The target is an LppA family lipoprotein from Kineosporia.

Target sequence: MSASMSQADAEKELQSRPSYEQGSKDYLAMLAEMRGVFDELAPDLKWTQKEPAEVSSGICAPPFQKIEAAESGTFEAGYAQGSTPDAAWPEAKQKLIDIAAQYGFTVVNELRDAPQDRAITISNGQDGTVEFGDYGNTTLAVNGSCLLHENATSGNPSGG

Starting binder: NEELARRIARFAELVDQHKPSDEMERMFVELEDEAAKTGDYDLKPMMYQAKNAYTRLKQLYAP

The two are predicted to dock like this:
């Protein structure tokens, strides 16, 4: 987003998005589904983490950088030793793209698509991207959209 | 600082286009140090995103 958006307009935009907490949940679910594709079609991949996780979060990029209640998170399925076999790649790629689309990530950019050498990003039309790489090892991650936090004590029911 | 922002953006482009290299590592270390010294609020998310992308690039090509 090429931004000269006012802070008021930026805040209004973030209010129209899911919360950080809901977005995180969706990104992790998407990554888990994507991991499932590779677990089926590339079972020899040796993933370095058990399940997708948030690995970091930080201040949003412009035009949202001054909105204190907002963050962009980074979520990883992990990286894996190994690559998807060439024979399985067309199906794995299409399933990856289809899952991403179900979560609003529809703008596909194929940086490389060669035997044992793949790099794809898929944008959600905001500042979120899915990133996939496959060269000797495999990487799969989401850079989340800038989202407003709901509250600092999420999961603490009042009164109950 | 516009010049530093352009250098960070250029680094991110190199990460998208190339394998990791000693030159890329030197660039990253210098940019991270310079960004920290400026304290420029707008540069922090750019460096954060560049660091994440570079980390994943290194993982992709790890032995």
């Amino acid at each position: 987003m090429s931004a000269s958006m006012s802070q008021a307009d930026a805040e209004k935009e973030l209010q129209s998005r899911p919360s950080y907490e809901q977005g995180s949940k969706d990104y992790l679910a998407m990554l888990a589904e994507m991991r499932g594709v590779f677990d089926e079609l590339a079972p020899d991949l040796k993933w370095t983490q058990k399940e997708p996780a948030e690995v970091s979060s930080g201040i949003c990029a412009p035009p949202f950088q001054k909105i204190e209640a907002a963050e962009s998170g980074t979520f990883e399925a992990g990286y894996a030793q190994g690559s998807t076999p060439d024979a399985a790649w067309p199906e794995a790629k299409q399933k990856l793209i289809d899952i991403a689309a179900q979560y609003g990530f529809t703008v596909v950019n194929e940086l490389r698509d060669a035997p044992q050498d793949r790099a794809i990003t898929i944008s959600n039309g905001q500042d979120g991207t899915v990133e996939f790489g496959d060269y000797g090892n495999t990487t799969l991650a989401v850079n989340g959209s800038c989202l407003l936090h709901e509250n600092a004590t999420s999961g603490n029911p009042s009164g109950g | 600082n516009e010049e530093l922002a352009r250098r960070i953006a250029r680094f991110a482009e190199l990460v998208d286009q190339h394998k990791p290299s000693d030159e890329m590592e030197r660039m990253f270390v210098e940019l991270e140090d310079e960004a920290a010294k400026t304290g420029d609020y707008d540069l922090k998310p750019m460096m954060y995103q560049a660091k994440n992308a570079y980390t994943r690039l290194k993982q992709l090509y790890a032995p």

All structures and outcomes here were computed, and none was measured experimentally.

## Variant 1: position 45

Mutating proline 45 to serine appeared to leave predicted affinity much higher. The proline, in the binder's third helix, had rested against target Cys60 and Ala61. Serine hydrogen-bonded to their backbone and touched Ile59, while several other contacts shifted. Proline cannot donate a hydrogen bond, so a small donor probably suited this loop better. This became the working design.

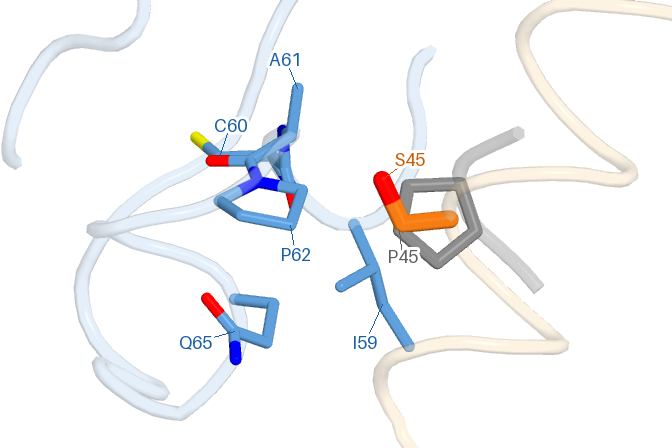
Proline 45 to serine, with the old side chain gray, the new one orange, and target residues including Ile59, Cys60 and Ala61 blue. Throughout, dashed lines are the polar contacts of just the one model drawn; the text follows the consensus of the predictions, so the two can differ.

## Variant 2: positions 45 and 62

With serine 45 to phenylalanine and alanine 62 to isoleucine, the binder ranked far below the working design in predicted binding. No reliable complex emerged. Phenylalanine lacks the hydroxyl suited to the target's Cys60 loop, and isoleucine might have crowded target Tyr79, so either could have been responsible.

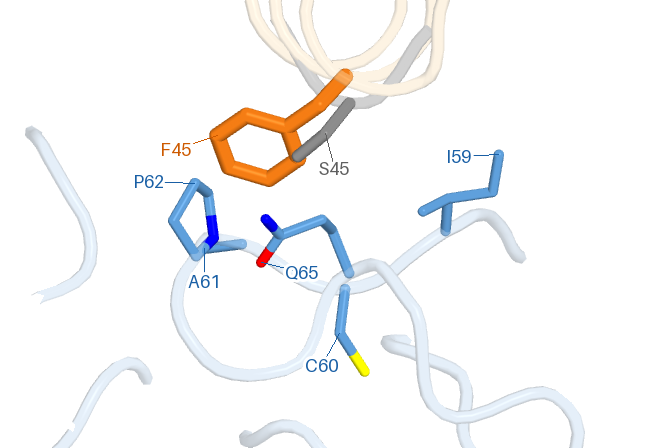
Serine 45 to phenylalanine, beside target Ile59, Cys60 and Ala61.

## Variant 3: positions 41 and 60

On changing tyrosine 41 to phenylalanine and leucine 60 to serine, modelled binding suffered badly, and the binder could not be placed with confidence. Tyr41 had hydrogen-bonded to target Glu68, while Leu60 had covered target Gly133, Tyr135 and Thr139. Losing either the hydroxyl or that cover may have mattered.

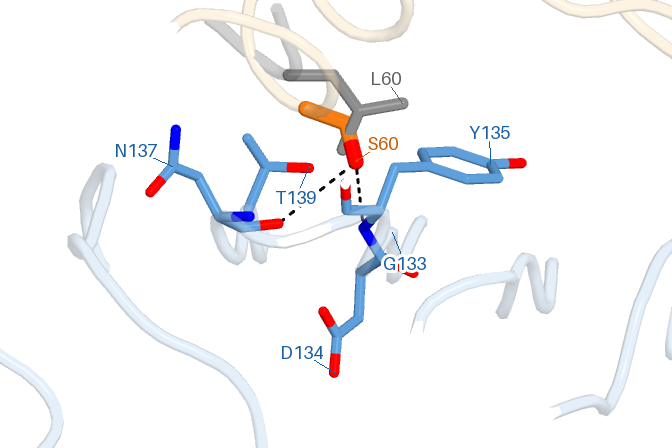
Leucine 60 to serine, near target Gly133, Tyr135 and Thr139.

## Variant 4: position 61

Tyrosine 61 to phenylalanine was predicted to make the design bind about as well as before. Both rings lay against target Tyr135, suggesting that the hydroxyl was dispensable. The working design kept its tyrosine.

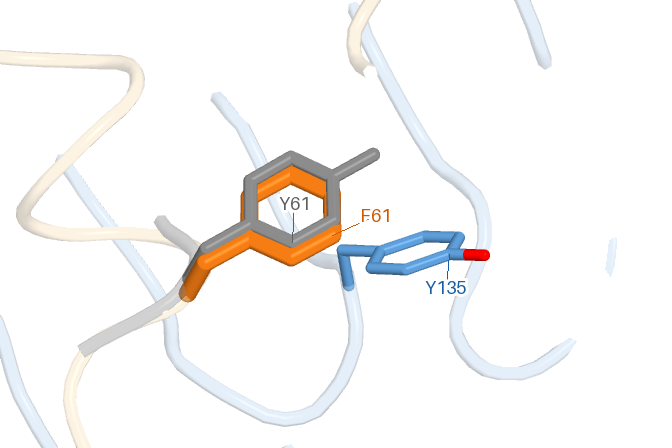
Tyrosine 61 to phenylalanine, beside target Tyr135.

## Variant 5: position 48

Tyrosine 48 to lysine seemed to leave computed affinity lower. The tyrosine had lain across target Ser57, Gly58 and Ser72, hydrogen-bonding to Thr74 and the Ser72 backbone. Lysine reached only Gly58 and Ser72, and binder Ser45 lost part of its hold on the neighbouring loop. A flexible chain probably covered these small strand residues less well than a flat ring.

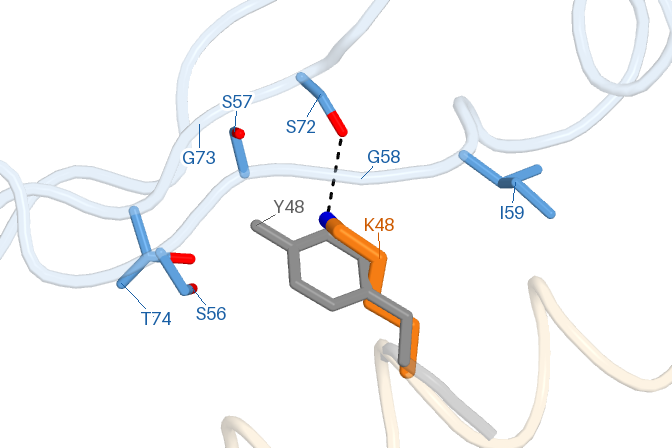
Tyrosine 48 to lysine, with target Ser57, Gly58, Ser72 and Thr74.

## Variant 6: position 56

With arginine 56 to glutamine, the binder fell far below the working design in the predictions and had no dependable placement. The arginine, in the third helix, had formed salt bridges with target Glu76 and Glu131. Shorter and uncharged, glutamine presumably could not satisfy that acidic patch.

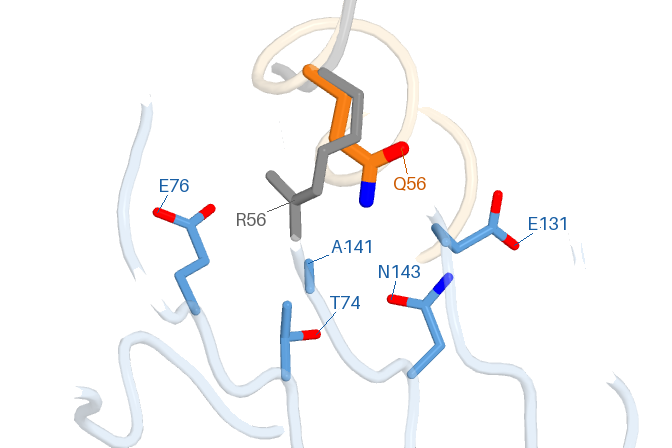
Arginine 56 to glutamine, near target Glu76, Glu131 and Ala141.

## Variant 7: positions 41 and 49

For tyrosine 41 to lysine together with glutamine 49 to tyrosine, predicted binding improved greatly. Lys41 replaced a hydrogen bond to target Glu68 with a salt bridge and lay against Ile59 and Gln65. Where Gln49 had only grazed target Ile59, Tyr49 met Ala61 and hydrogen-bonded to its backbone. Either mutation could explain the gain, and both entered the working design.

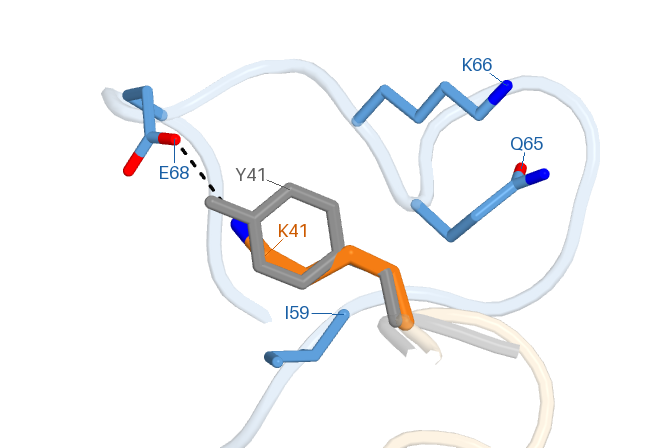
Tyrosine 41 to lysine, with target Ile59, Gln65, Lys66 and Glu68.

## Variant 8: positions 49 and 59

Returning tyrosine 49 to glutamine while mutating glutamine 59 to arginine was predicted to make the design bind far worse. The resulting complex was too uncertain to interpret. The reversion removed the ring that met target Ala61, and arginine may have disturbed the contacts Gln59 had made with target Glu76 and Tyr79.

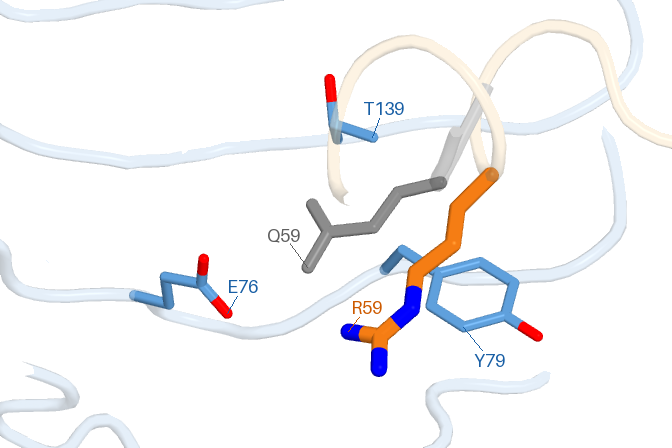
Glutamine 59 to arginine, near target Glu76, Tyr79 and Thr139.

## Variant 9: positions 35, 39 and 43

Alanine 35 to valine, glycine 39 to aspartate and leucine 43 to alanine apparently left predicted affinity about where it was. These positions, in the binder's second helix, the following loop and the third helix, made no sustained target contact before or after. Binder Leu60 picked up a contact with target Tyr135, but the mutations were not kept.

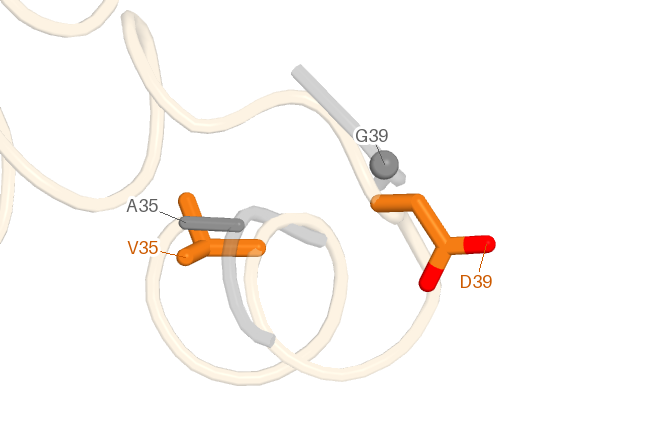
Alanine 35 to valine and glycine 39 to aspartate, with no target residue close enough to draw.

## Variant 10: position 48

With tyrosine 48 to threonine, expected binding ranked far below that of the working design, and no trustworthy arrangement was found. Threonine retains a hydroxyl, but was probably too short to cover target Ser57 and Gly58 while reaching Ser72 and Thr74.

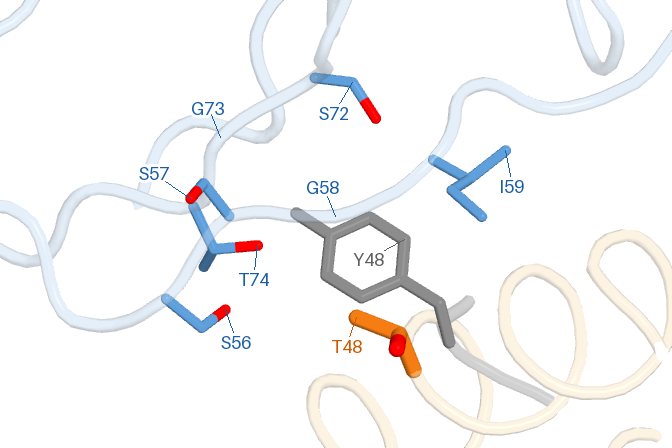
Tyrosine 48 to threonine, with target Ser57, Gly58, Ser72 and Thr74.

## Variant 11: positions 49 and 63

After tyrosine 49 to phenylalanine and proline 63 to alanine, computed binding suffered heavily. Phe49 still touched target Ala61 but lost the hydrogen bond to its backbone. At the binder's C terminus, the Pro63 backbone had hydrogen-bonded to target Gln81, which alanine scarcely reached. Binder Lys41 and Arg56 also lost some packing. This variant could not separate the two mutations' effects.

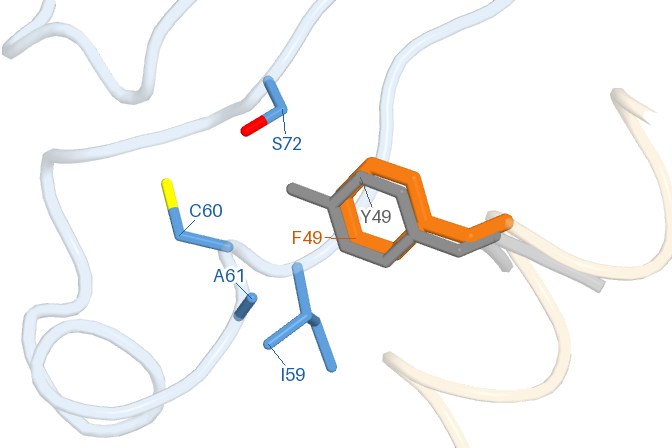
Tyrosine 49 to phenylalanine, beside target Ile59, Cys60 and Ala61.

## Variant 12: positions 48 and 63

Tyrosine 48 to isoleucine with proline 63 to isoleucine made for a much weaker predicted binder, whose position on the target was unresolved. Ile48 offered neither the ring that had covered target Gly58 nor a hydroxyl for Thr74. The terminal mutation may also have disturbed the bond to target Gln81.

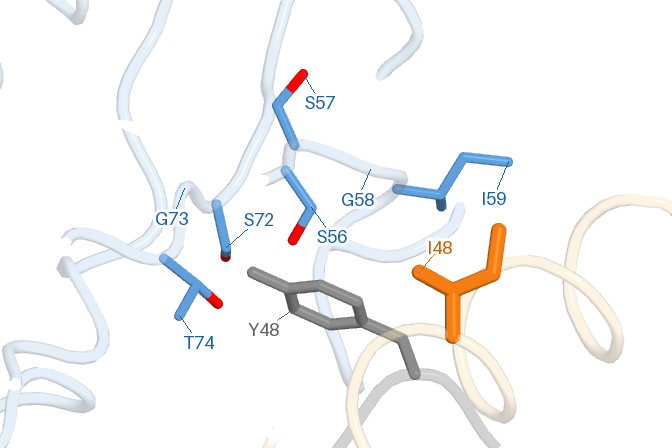
Tyrosine 48 to isoleucine, with target Ser57, Gly58, Ser72 and Thr74.

## Variant 13: position 45

Serine 45 to leucine appeared to leave modelled affinity far lower, with no credible bound structure. Serine had been hydrogen-bonding to the backbone of target Ile59, Cys60 and Ala61. Leucine's side chain cannot do that, and was probably too bulky so near the loop.

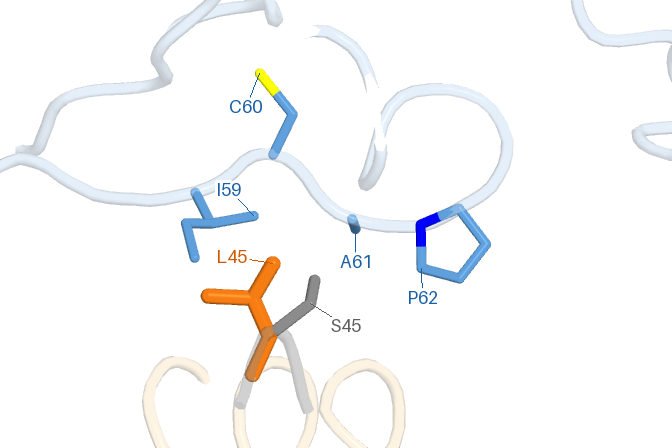
Serine 45 to leucine, beside target Ile59, Cys60, Ala61 and Pro62.

## Variant 14: positions 48 and 62

With tyrosine 48 to isoleucine and alanine 62 to leucine, the binder was predicted to rank far below the working design. It could not be positioned reliably. Losing Tyr48 was the likelier cause, given the other replacements there, although leucine may also have fitted poorly where Ala62 had met target Tyr79 and Asn137.

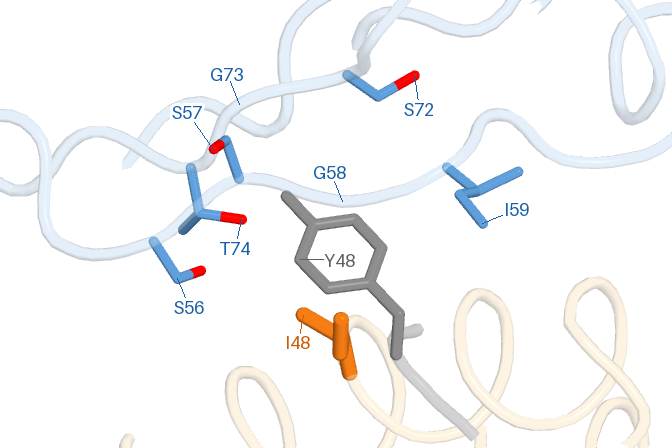
Tyrosine 48 to isoleucine, near target Ser57, Gly58 and Thr74.

## Variant 15: positions 17, 39 and 60

On combining glutamine 17 to lysine, glycine 39 to aspartate and leucine 60 to histidine, predicted binding improved. Histidine preserved leucine's packing against target Gly133 and Thr139, and added hydrogen bonds to Thr139 and the backbone of Tyr135 and Asn137. Binder positions 17, in the first helix, and 39 made no lasting target contact, so histidine was the likeliest contributor, though it was not tested alone. All three joined the working design.

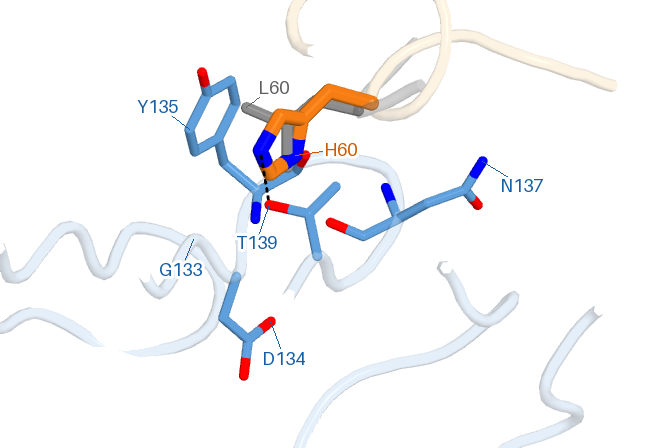
Leucine 60 to histidine, with target Gly133, Tyr135, Asn137 and Thr139.

## Variant 16: positions 41, 45 and 60

Reverting lysine 41 to tyrosine, serine 45 to proline and histidine 60 to leucine was computed to make the design bind far worse. All three still touched the target, but the hydrogen bonds from positions 45 and 60 vanished, and binder Tyr49 lost its hold on target Ala61. Packing alone seemed a poor substitute for those polar contacts.

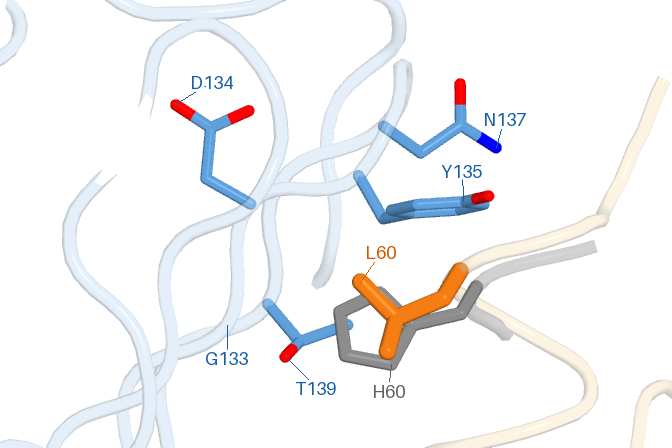
Histidine 60 to leucine, near target Gly133, Asp134 and Thr139.

## Variant 17: positions 41, 52 and 60

Lysine 41 to leucine, asparagine 52 to tyrosine and histidine 60 to tyrosine seemed to leave predicted affinity much lower, and the binding geometry was uncertain. The replaced residues had engaged target Gln65, Thr74 and the Tyr135 loop, respectively. The larger tyrosines may have disrupted close hydrogen bonds, but no single mutation could be blamed.

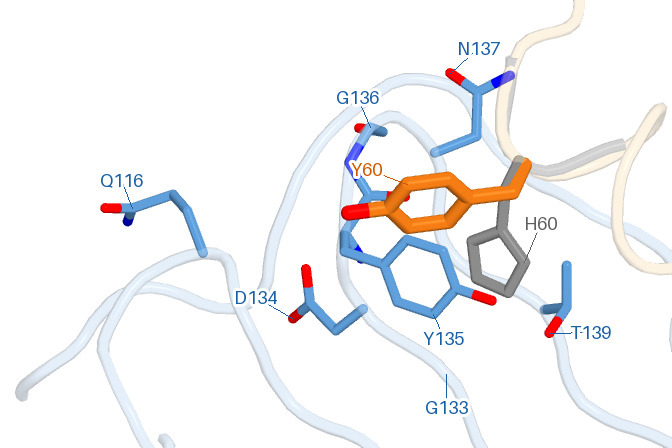
Histidine 60 to tyrosine, with the variant laid onto the earlier design's pose near target Tyr135, Asn137 and Thr139.

## Variant 18: positions 44 and 49

With lysine 44 to arginine and tyrosine 49 to phenylalanine, the binder ranked alongside the working design in predicted binding, and neither mutation was kept. Arginine only brushed target Ile59, against which lysine had rested, and Phe49 again touched target Ala61 without the hydrogen bond. This pointed toward losing Pro63 as the trouble in variant 11, although the background and accompanying mutation differed.

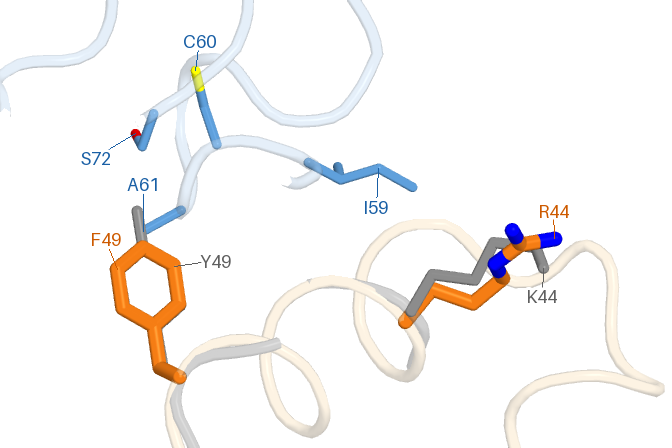
Tyrosine 49 to phenylalanine and lysine 44 to arginine, with target Ile59, Cys60, Ala61 and Ser72.

## What the predictions favored

The best design was variant 15, which had a confidently modelled interface and far better predicted binding than the start. It carried the new residues Lys17, Asp39, Lys41, Ser45, Tyr49 and His60.

Final binder: NEELARRIARFAELVDKHKPSDEMERMFVELEDEAAKTDDKDLKSMMYYAKNAYTRLKQHYAP

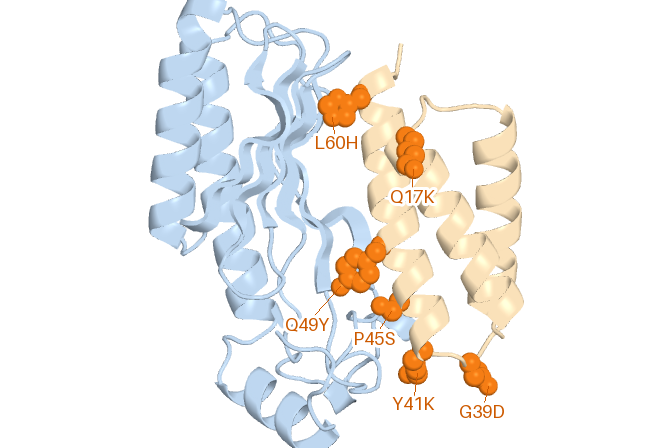
The whole final complex, with the target pale blue, the binder pale orange and side chains that differ from the start as orange spheres.

The binder's third helix carried most of the interface. Single mutations gave the clearest preferences: a small hydrogen-bonding serine at 45 for the backbone of target Ile59 to Ala61, a tyrosine at 48 across the strands bearing Gly58 and Thr74, and a positively charged arginine at 56 for Glu76 and Glu131.

Less directly, the predictions favored histidine at 60 for the target's Tyr135 loop, and lysine at 41 together with an aromatic ring at 49, although the salt bridge to target Glu68 did not persist in the final model. Either tyrosine or phenylalanine served at 61. Binder Asn52, Gln59, Ala62 and Pro63 seemed worth retaining, but were changed only in combinations. The changes to avoid, by these predictions, were proline or bulky hydrophobic residues at 45, a nonaromatic residue at 48, and loss of the long, charged side chain at 56.